# Designing a nanobody against a bacterial DUF2470 domain-containing protein

Target sequence: MAAYERLTAMNGEEAVRLAASYLKERIPLEVVAEDDHSVTLSGGDGTVTISAHSHGMETAVSVTTDQLRTSRIDIEAQHYLNQLPYQPGDKQRR

Starting nanobody: EVQLVESGGGVVQPGGSLRLSCAASGSTEDIFTMAWYRQAPGKQRELVALIMEEDITFSADSVKGRFTISRVNAKDTVYLQMNSLRPEDTALYYCYMLPEEEQQLEHYWGQGTLVTVSS

A model of the two together, with the target as the first chain:
Amino acid sequence: MAAYERLTAMNGEEAVRLAASYLKERIPLEVVAEDDHSVTLSGGDGTVTISAHSHGMETAVSVTTDQLRTSRIDIEAQHYLNQLPYQPGDKQRR
Amino acid sequence: EVQLVESGGGVVQPGGSLRLSCAASGSTEDIFTMAWYRQAPGKQRELVALIMEEDITFSADSVKGRFTISRVNAKDTVYLQMNSLRPEDTALYYCYMLPEEEQQLEHYWGQGTLVTVSS
């Protein structure tokens, strides 16, 4: 099981919905479970769950997969997370 | 160095429209994400809309259906079309850019353009 997480200024429900839209555009996946804070997508390339936890203006978006970090799903999920905007005042990665 | 220059802010009546623009200049590296944030007096800066690769877009629930973000494909310019403006949209609007370049994981801000919605 691989896991990834990113802090973002985006609202958690919106980040989860956008992640699902983004991944479905790039990989043949179908929604197999969802609620306000998470969605699970599954297809021939594997299974991915995107979830978010928000406290006010701070949101952590988490992704877990049943694949290895080199899989197509893992690569695309990380690429999505890397495009999320930072909170004002968030520390930049070095 | 990357510089972001916003324009299009102003004073408008409720129900009116404005179009903000932001031009990125400097580095030729690929642009990952461009976005608009806003900061109203006494509040924290908040995300309003973003556009990422393949023109995939997002708008905050507070502005969904009223604001539309778009990008000029040939240049590093992003627009925010703001329709059906309300007094609560009054804020300093900032352009934001996140470049793809891995060497420095920096994000960039414009100076802001003021939007005032008042009767």

Numbering is sequential along each chain, rather than following an antibody scheme. The site included two helical stretches of the target, around Glu14 to Arg26 and His79 to Gln83, and loops containing Met10 and Pro85 to Gln92. All structures and binding outcomes here were computed, and none was measured. Every mutation was made in the nanobody, on the best design so far (the current lead).

## 1. His107Gln

His107 in CDR3 rested against target Tyr86. The His107Gln variant was predicted to bind about as tightly as the starting design, which remained the lead. Glutamine kept that contact, suggesting the ring was unnecessary.

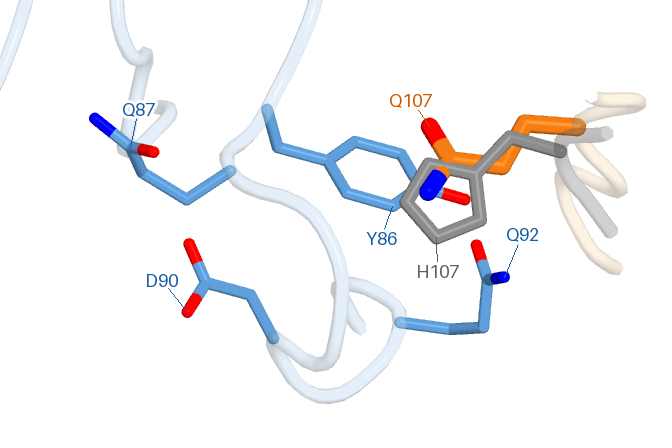
His107Gln near target Tyr86 and Asp90, with the old side chain gray, the new one orange and target residues blue. These views use one predicted model apiece and draw its polar contacts as dashes; the discussion ignores those that don't recur across predictions.

## 2. Thr33Asp, Tyr96Ser, Leu105Gly

Thr33 in CDR1 hydrogen-bonded to the backbone of target Gln83. In CDR3, Tyr96 lay against target Pro85 and bonded to the Tyr86 backbone, while Leu105 grazed target Gln92 and Arg93.

Predicted affinity fell sharply, and no reliable binding arrangement emerged. Losing the tyrosine or placing a carboxylate beside backbone could each have been costly, but neither was tested alone.

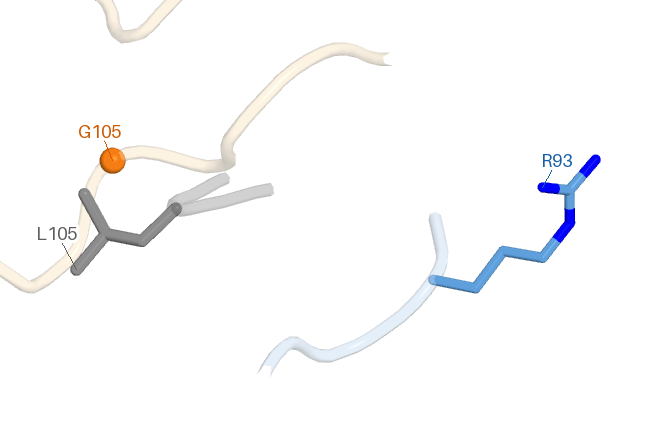
Leu105Gly beside target Arg93.

## 3. Leu98Ile

Leu98 in CDR3 contacted target Gln83 and Tyr86. Its replacement by isoleucine looked neutral in the model and was not kept. Ile98 only brushed target Asn82 through Pro85, so close packing here seemed dispensable.

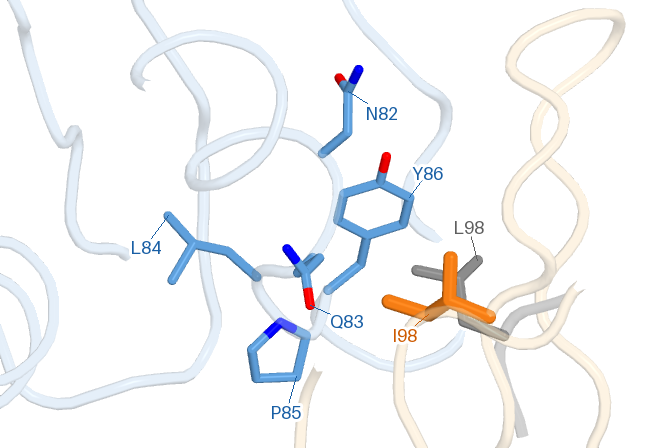
Leu98Ile beside target Asn82 through Tyr86.

## 4. Phe58Tyr

Phe58 in CDR2 sat against target Met10 and Glu14. The tyrosine variant outperformed the current lead in predicted binding and replaced it. Tyr58 kept both contacts and added target Asn11, its hydroxyl plausibly suiting this polar edge.

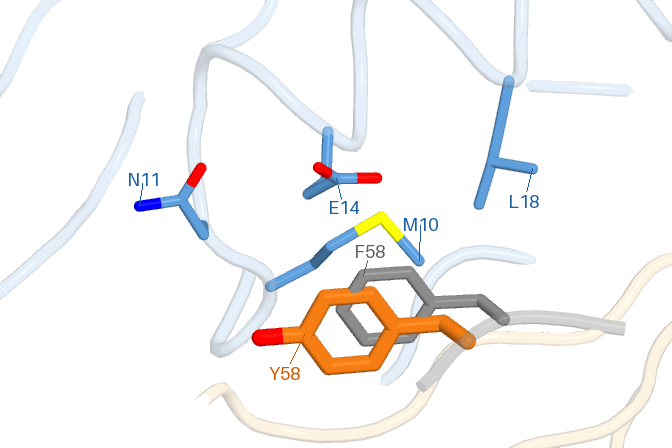
Phe58Tyr among target Met10, Asn11, Glu14 and Leu18.

## 5. His107Gln

In the Tyr58 lead, His107 touched target Tyr86 and hydrogen-bonded to the Asp90 backbone. Here glutamine kept computed binding steady, and the lead stood. Gln107 bonded to target Gln92 instead, while nanobody Leu98 lost target Gln83, apparently an even trade.

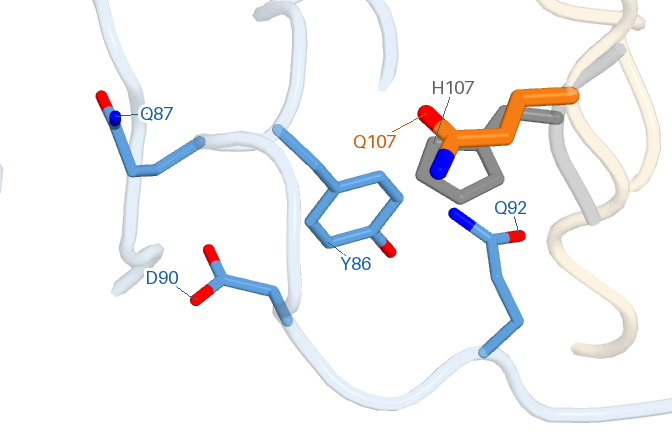
His107Gln near target Tyr86, Asp90 and Gln92.

## 6. Phe32Leu, Glu53Tyr, Tyr58Gly

Phe32 in CDR1 covered target His79, Asn82 and Gln83. Glu53 in CDR2 hydrogen-bonded to target Tyr22, His79 and Gln83 and formed a salt bridge with Arg26. Tyr58 touched target Met10, Asn11 and Glu14.

The nanobody bearing all three mutations was predicted to engage the target more tightly and became the lead. Leu32 retained target Asn82 and Gln83, Tyr53 kept the packing and backbone bond to Gln83, and Gly58 made only glancing contact. Nanobody Leu50, Met52 and Ile56 gained target Leu18, Tyr22 and Ser21, respectively. Removing the ring at 58 may have let CDR2 settle against the helix, though no single mutation can be credited.

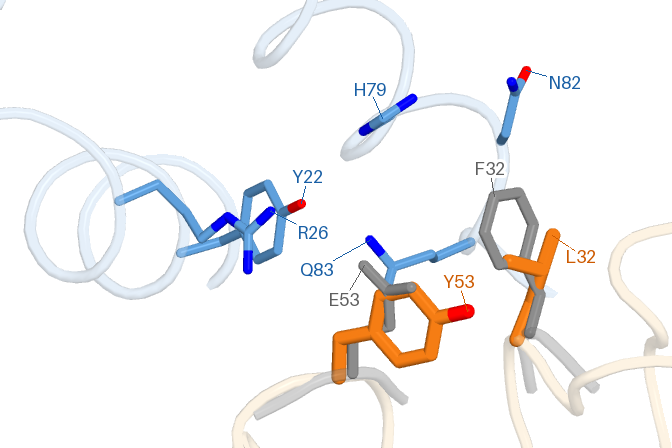
Glu53Tyr and Phe32Leu near target Tyr22, Arg26, His79, Asn82 and Gln83.

## 7. Tyr53Phe, Gly58Phe, Leu98Asn

Tyr53 contacted target Gln83, Gly58 skimmed target Glu14, Arg17 and Leu18, and Leu98 touched target Gln83 and Tyr86. This variant was predicted to bind far less tightly than the current lead.

Phe53 kept only its backbone bond, Phe58 met target Met10 and Glu14, and Asn98 bonded to the target Asn82 backbone. The nanobody shifted, and framework Tyr37 and Leu47 lost contacts with the target loops, probably outweighing the gains.

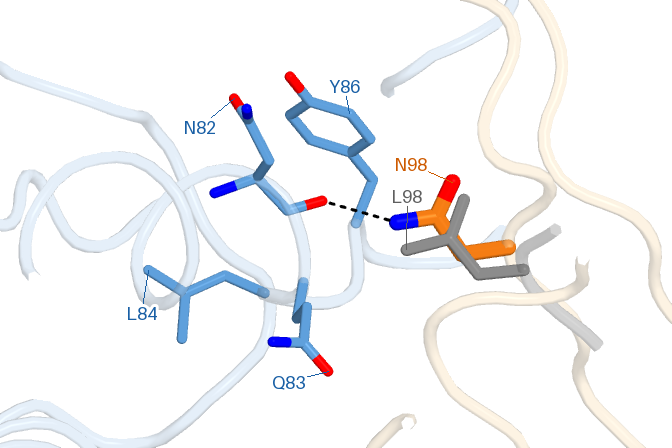
Leu98Asn near target Asn82, Gln83 and Tyr86.

## 8. Thr33Ser, His107Gln

Thr33 bonded to the backbone of target Gln83, while His107 touched target Tyr86 and bonded to the Asp90 backbone. With both mutations, predicted affinity rose, and the pair was carried forward.

Ser33 kept its bond and also nestled against target Gln83, Gln107 retained target Tyr86, and nanobody Tyr37 gained target Pro85. Since His107Gln had been neutral twice, a closer fit of the smaller serine is plausible, but serine was never tested alone.

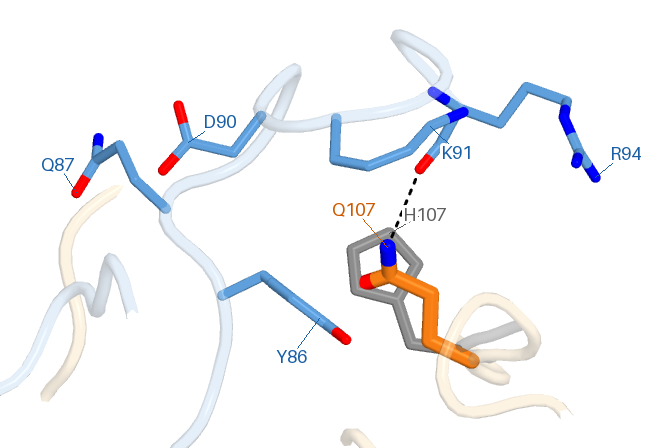
His107Gln near target Tyr86, Gln87 and Asp90.

## 9. Leu105Val

Leu105 leaned on target Gln92. Shortening it to valine seemed neutral for predicted binding, so leucine stayed. Val105 had no consistent partner, suggesting this contact contributed little.

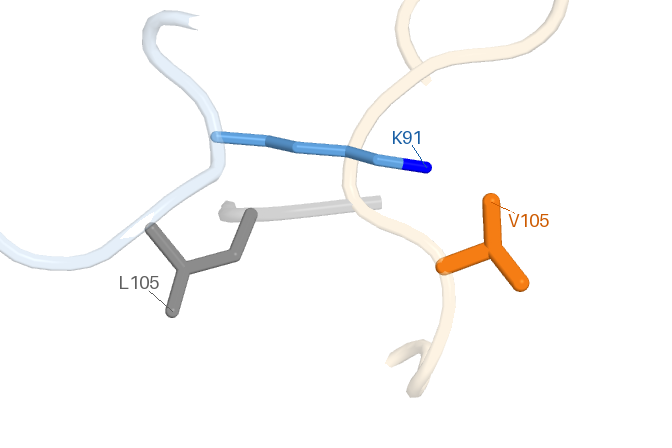
Leu105Val near target Lys91, with the old nanobody overlaid on the new pose.

## 10. Gly58Tyr, Ser59Val, Gln104Leu

Gly58 lay lightly against target Met10, Glu14, Arg17 and Leu18. The backbone of neighboring Ser59 bonded to target Glu14, and Gln104 in CDR3 had no regular partner. Modelled binding fell far short of the current lead.

Tyr58 added packing and a hydrogen bond to target Glu14, but Val59 lost its bond and Leu104 merely grazed target Tyr86. Nanobody Leu50, Ile56 and Thr57 all lost contacts. Tyrosine had helped earlier, so its value may depend on the surrounding residues.

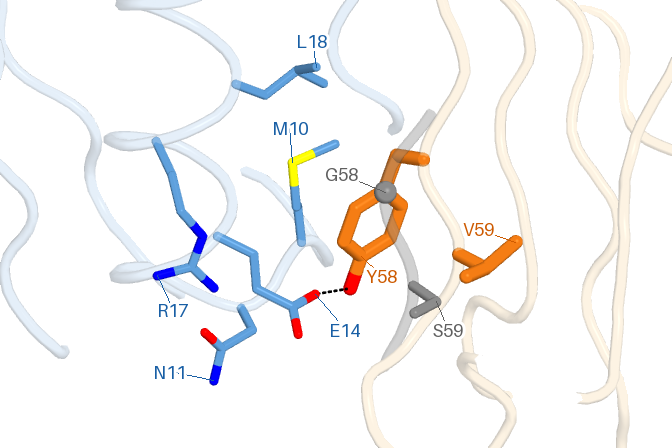
Gly58Tyr and Ser59Val near target Met10, Glu14, Arg17 and Leu18.

## 11. Gly58His

Gly58, with its faint contacts around target Glu14, was changed alone. Here histidine lowered predicted binding and was dropped.

His58 packed against target Met10, Glu14 and Leu18 and bonded to Glu14. However, nanobody Leu47, Leu50 and Ile56 lost contacts, and Asp61 approached the like-charged target Glu14. The side chain probably disturbed how its neighbors sat.

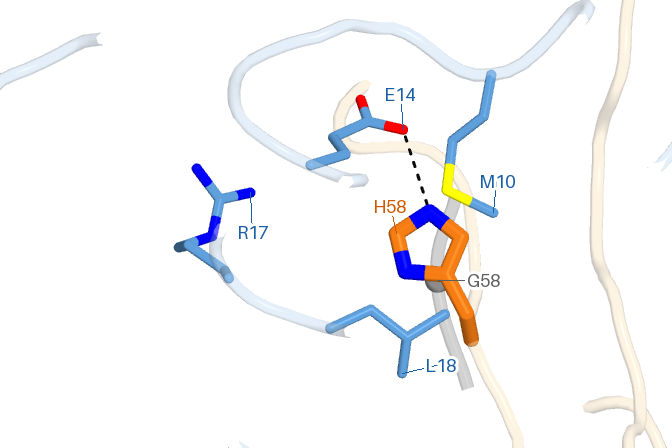
Gly58His among target Met10, Glu14, Arg17 and Leu18.

## 12. Gly58Thr

The same lightly touching glycine became threonine. This nanobody was expected to engage the target much less tightly than the current lead.

Thr58 also bonded to target Glu14, but nanobody Thr57 and Ser59 lost their backbone bonds to the helix, and Asp61 again neared target Glu14. Branching close to the backbone may have been especially awkward here.

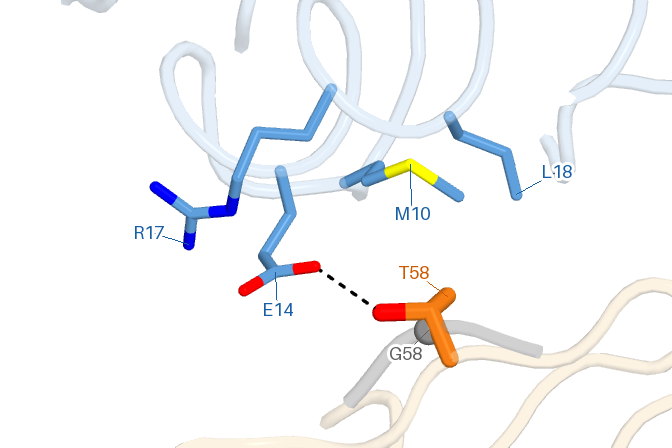
Gly58Thr among target Met10, Glu14, Arg17 and Leu18.

## 13. Thr57Gly

Thr57 in CDR2 bonded through its backbone to target Arg17. The glycine variant was predicted to bind about as tightly, leaving the lead unchanged. Gly57 only skimmed target Glu14 and Leu18, so that bond alone appeared expendable.

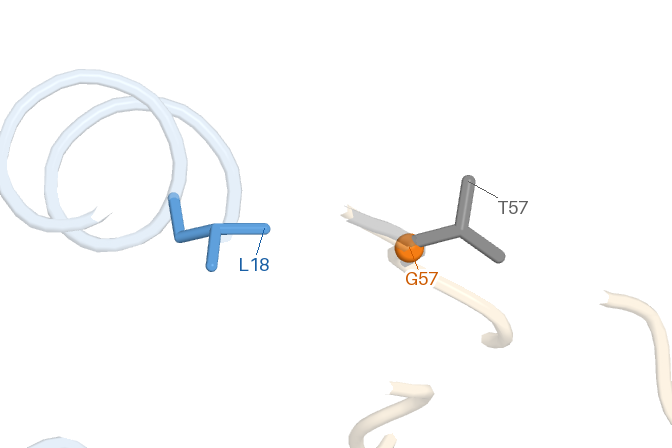
Thr57Gly beside target Leu18.

## 14. Ser33Glu, Ser59His, Leu105Ser

Ser33 bonded to the target Gln83 backbone, Ser59 bonded to target Glu14, and Leu105 touched target Gln92. Computed affinity dropped steeply with these mutations.

His59 preserved its backbone bond and Ser105 still brushed target Gln92, but Glu33 lost its hydrogen bond. Nanobody Tyr37 and Tyr96 lost target Pro85, and Met52 lost target Tyr22. A long, charged residue at 33 is a reasonable but unproven suspect.

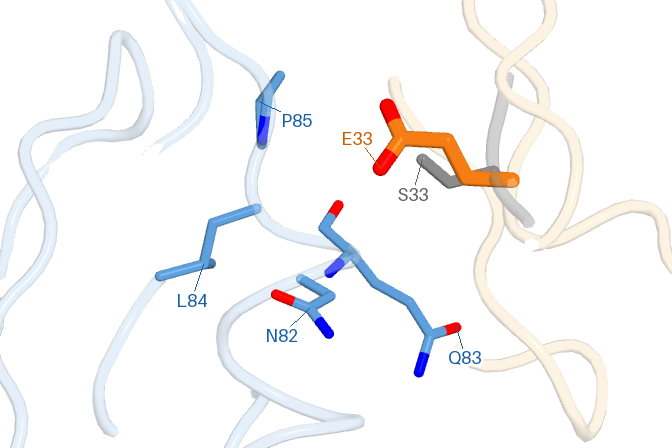
Ser33Glu beside target Asn82 through Pro85.

## 15. Tyr53Arg, Ile56Thr

Tyr53 lay against target His79 and Gln83, and Ile56 against target Ser21 and Tyr22. In the model, this pair hurt binding badly.

Arg53 kept only the backbone bond to target Gln83, Thr56 touched target Leu18 instead, and nanobody Lys64 neared the like-charged target Arg17. Lost aromatic and aliphatic packing probably contributed.

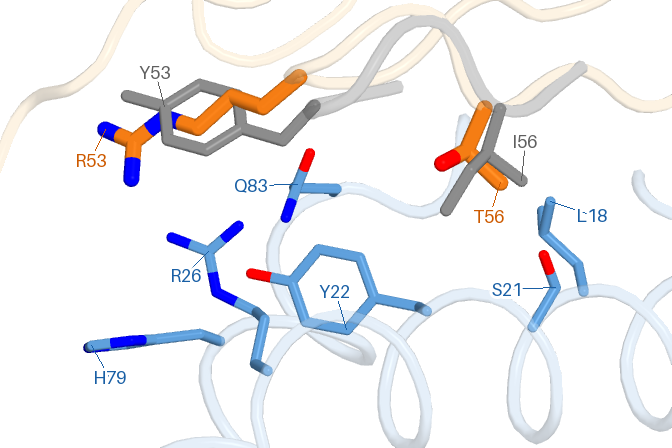
Ile56Thr and Tyr53Arg near target Leu18, Ser21, Tyr22, Arg26, His79 and Gln83.

## 16. Ser33Thr, Gly58Arg, Ser59Ile

Ser33 and Ser59 bonded to target Gln83 and Glu14, respectively, while Gly58 skimmed the Glu14 helix. The variant's predicted binding greatly underperformed the current lead.

Thr33 kept its bond without the packing, Ile59 lost contact, and Arg58 pressed against target Arg17. The nanobody shifted, loosening Tyr37 from the target loop. Charge repulsion may have contributed, despite a new salt bridge from nanobody Asp61 to target Arg17.

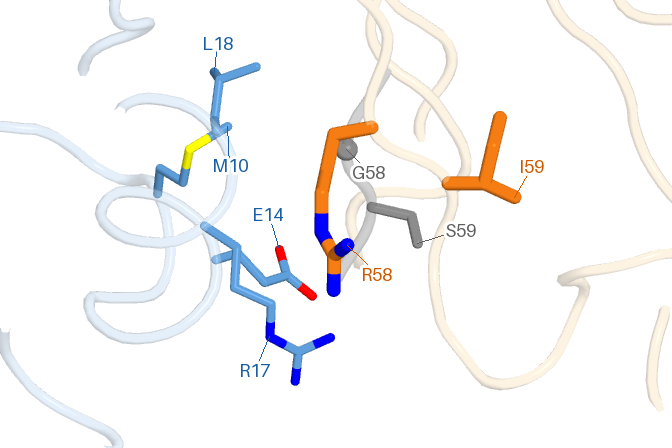
Gly58Arg and Ser59Ile near target Met10, Glu14, Arg17 and Leu18.

## 17. Ile56Pro, Gly58Ala

Ile56 rested on target Ser21 and Tyr22, and Gly58 barely reached the same helix. Together, these mutations greatly lowered predicted binding.

Ala58 touched target Met10, but Pro56 only grazed the helix. Nanobody Met52 lost target Tyr22, and Ser59 lost its bond to target Glu14. Either proline's rigidity or alanine's methyl could have unsettled CDR2.

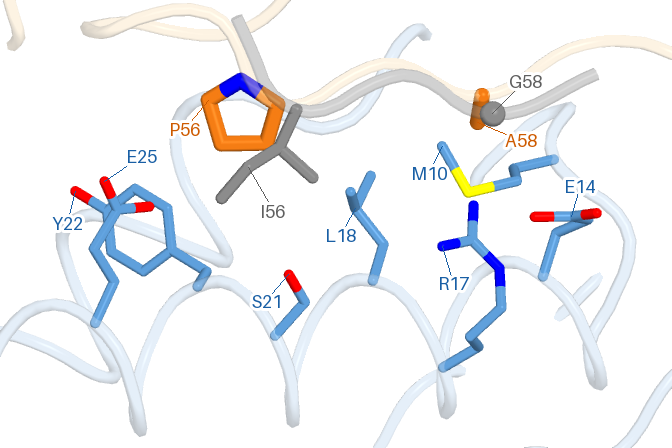
Gly58Ala and Ile56Pro near target Met10, Glu14, Leu18, Ser21 and Tyr22.

## The best design and what the target favors

Variant 8 was best overall, carrying Phe32Leu, Thr33Ser, Glu53Tyr, Phe58Gly and His107Gln. Its interface was confidently modelled, and its predicted binding was far better than the starting nanobody's.

Final sequence: EVQLVESGGGVVQPGGSLRLSCAASGSTEDILSMAWYRQAPGKQRELVALIMYEDITGSADSVKGRFTISRVNAKDTVYLQMNSLRPEDTALYYCYMLPEEEQQLEQYWGQGTLVTVSS

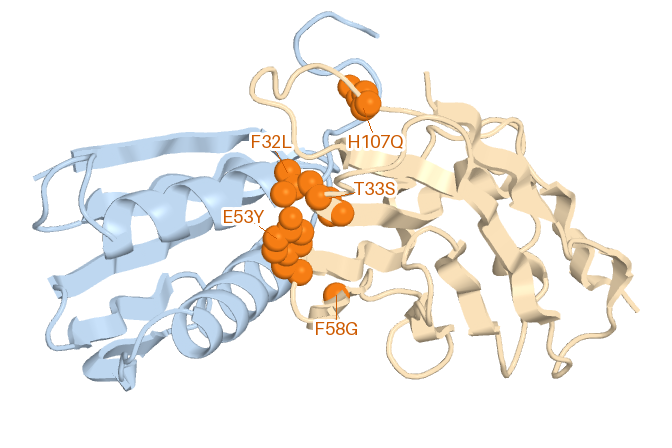
The final complex, with the target pale blue, the nanobody pale orange and side chains differing from the start as orange spheres.

The predictions favor aromatic nanobody residues at 37, 96 and 109 against target Pro85 to Pro88, with both tyrosines bonding to the Tyr86 backbone, and leucines at 47 and 50 over target Met10. Around target Gln83, they favor Leu32, a small hydroxyl at 33 and Tyr53. Along the target's Glu14 helix, they favor hydrophobic Met52 and Ile56, glycine at 58 in this background, and Ser59's backbone bond. Most of these preferences rest on retained contacts or combined mutations.

Nanobody positions 57, 98, 105 and 107 tolerated the single substitutions tried. The predictions discourage acidic residues at 33, like charges facing target Glu14 or Arg17, and new side chains at 58 whose contacts come at their neighbors' expense.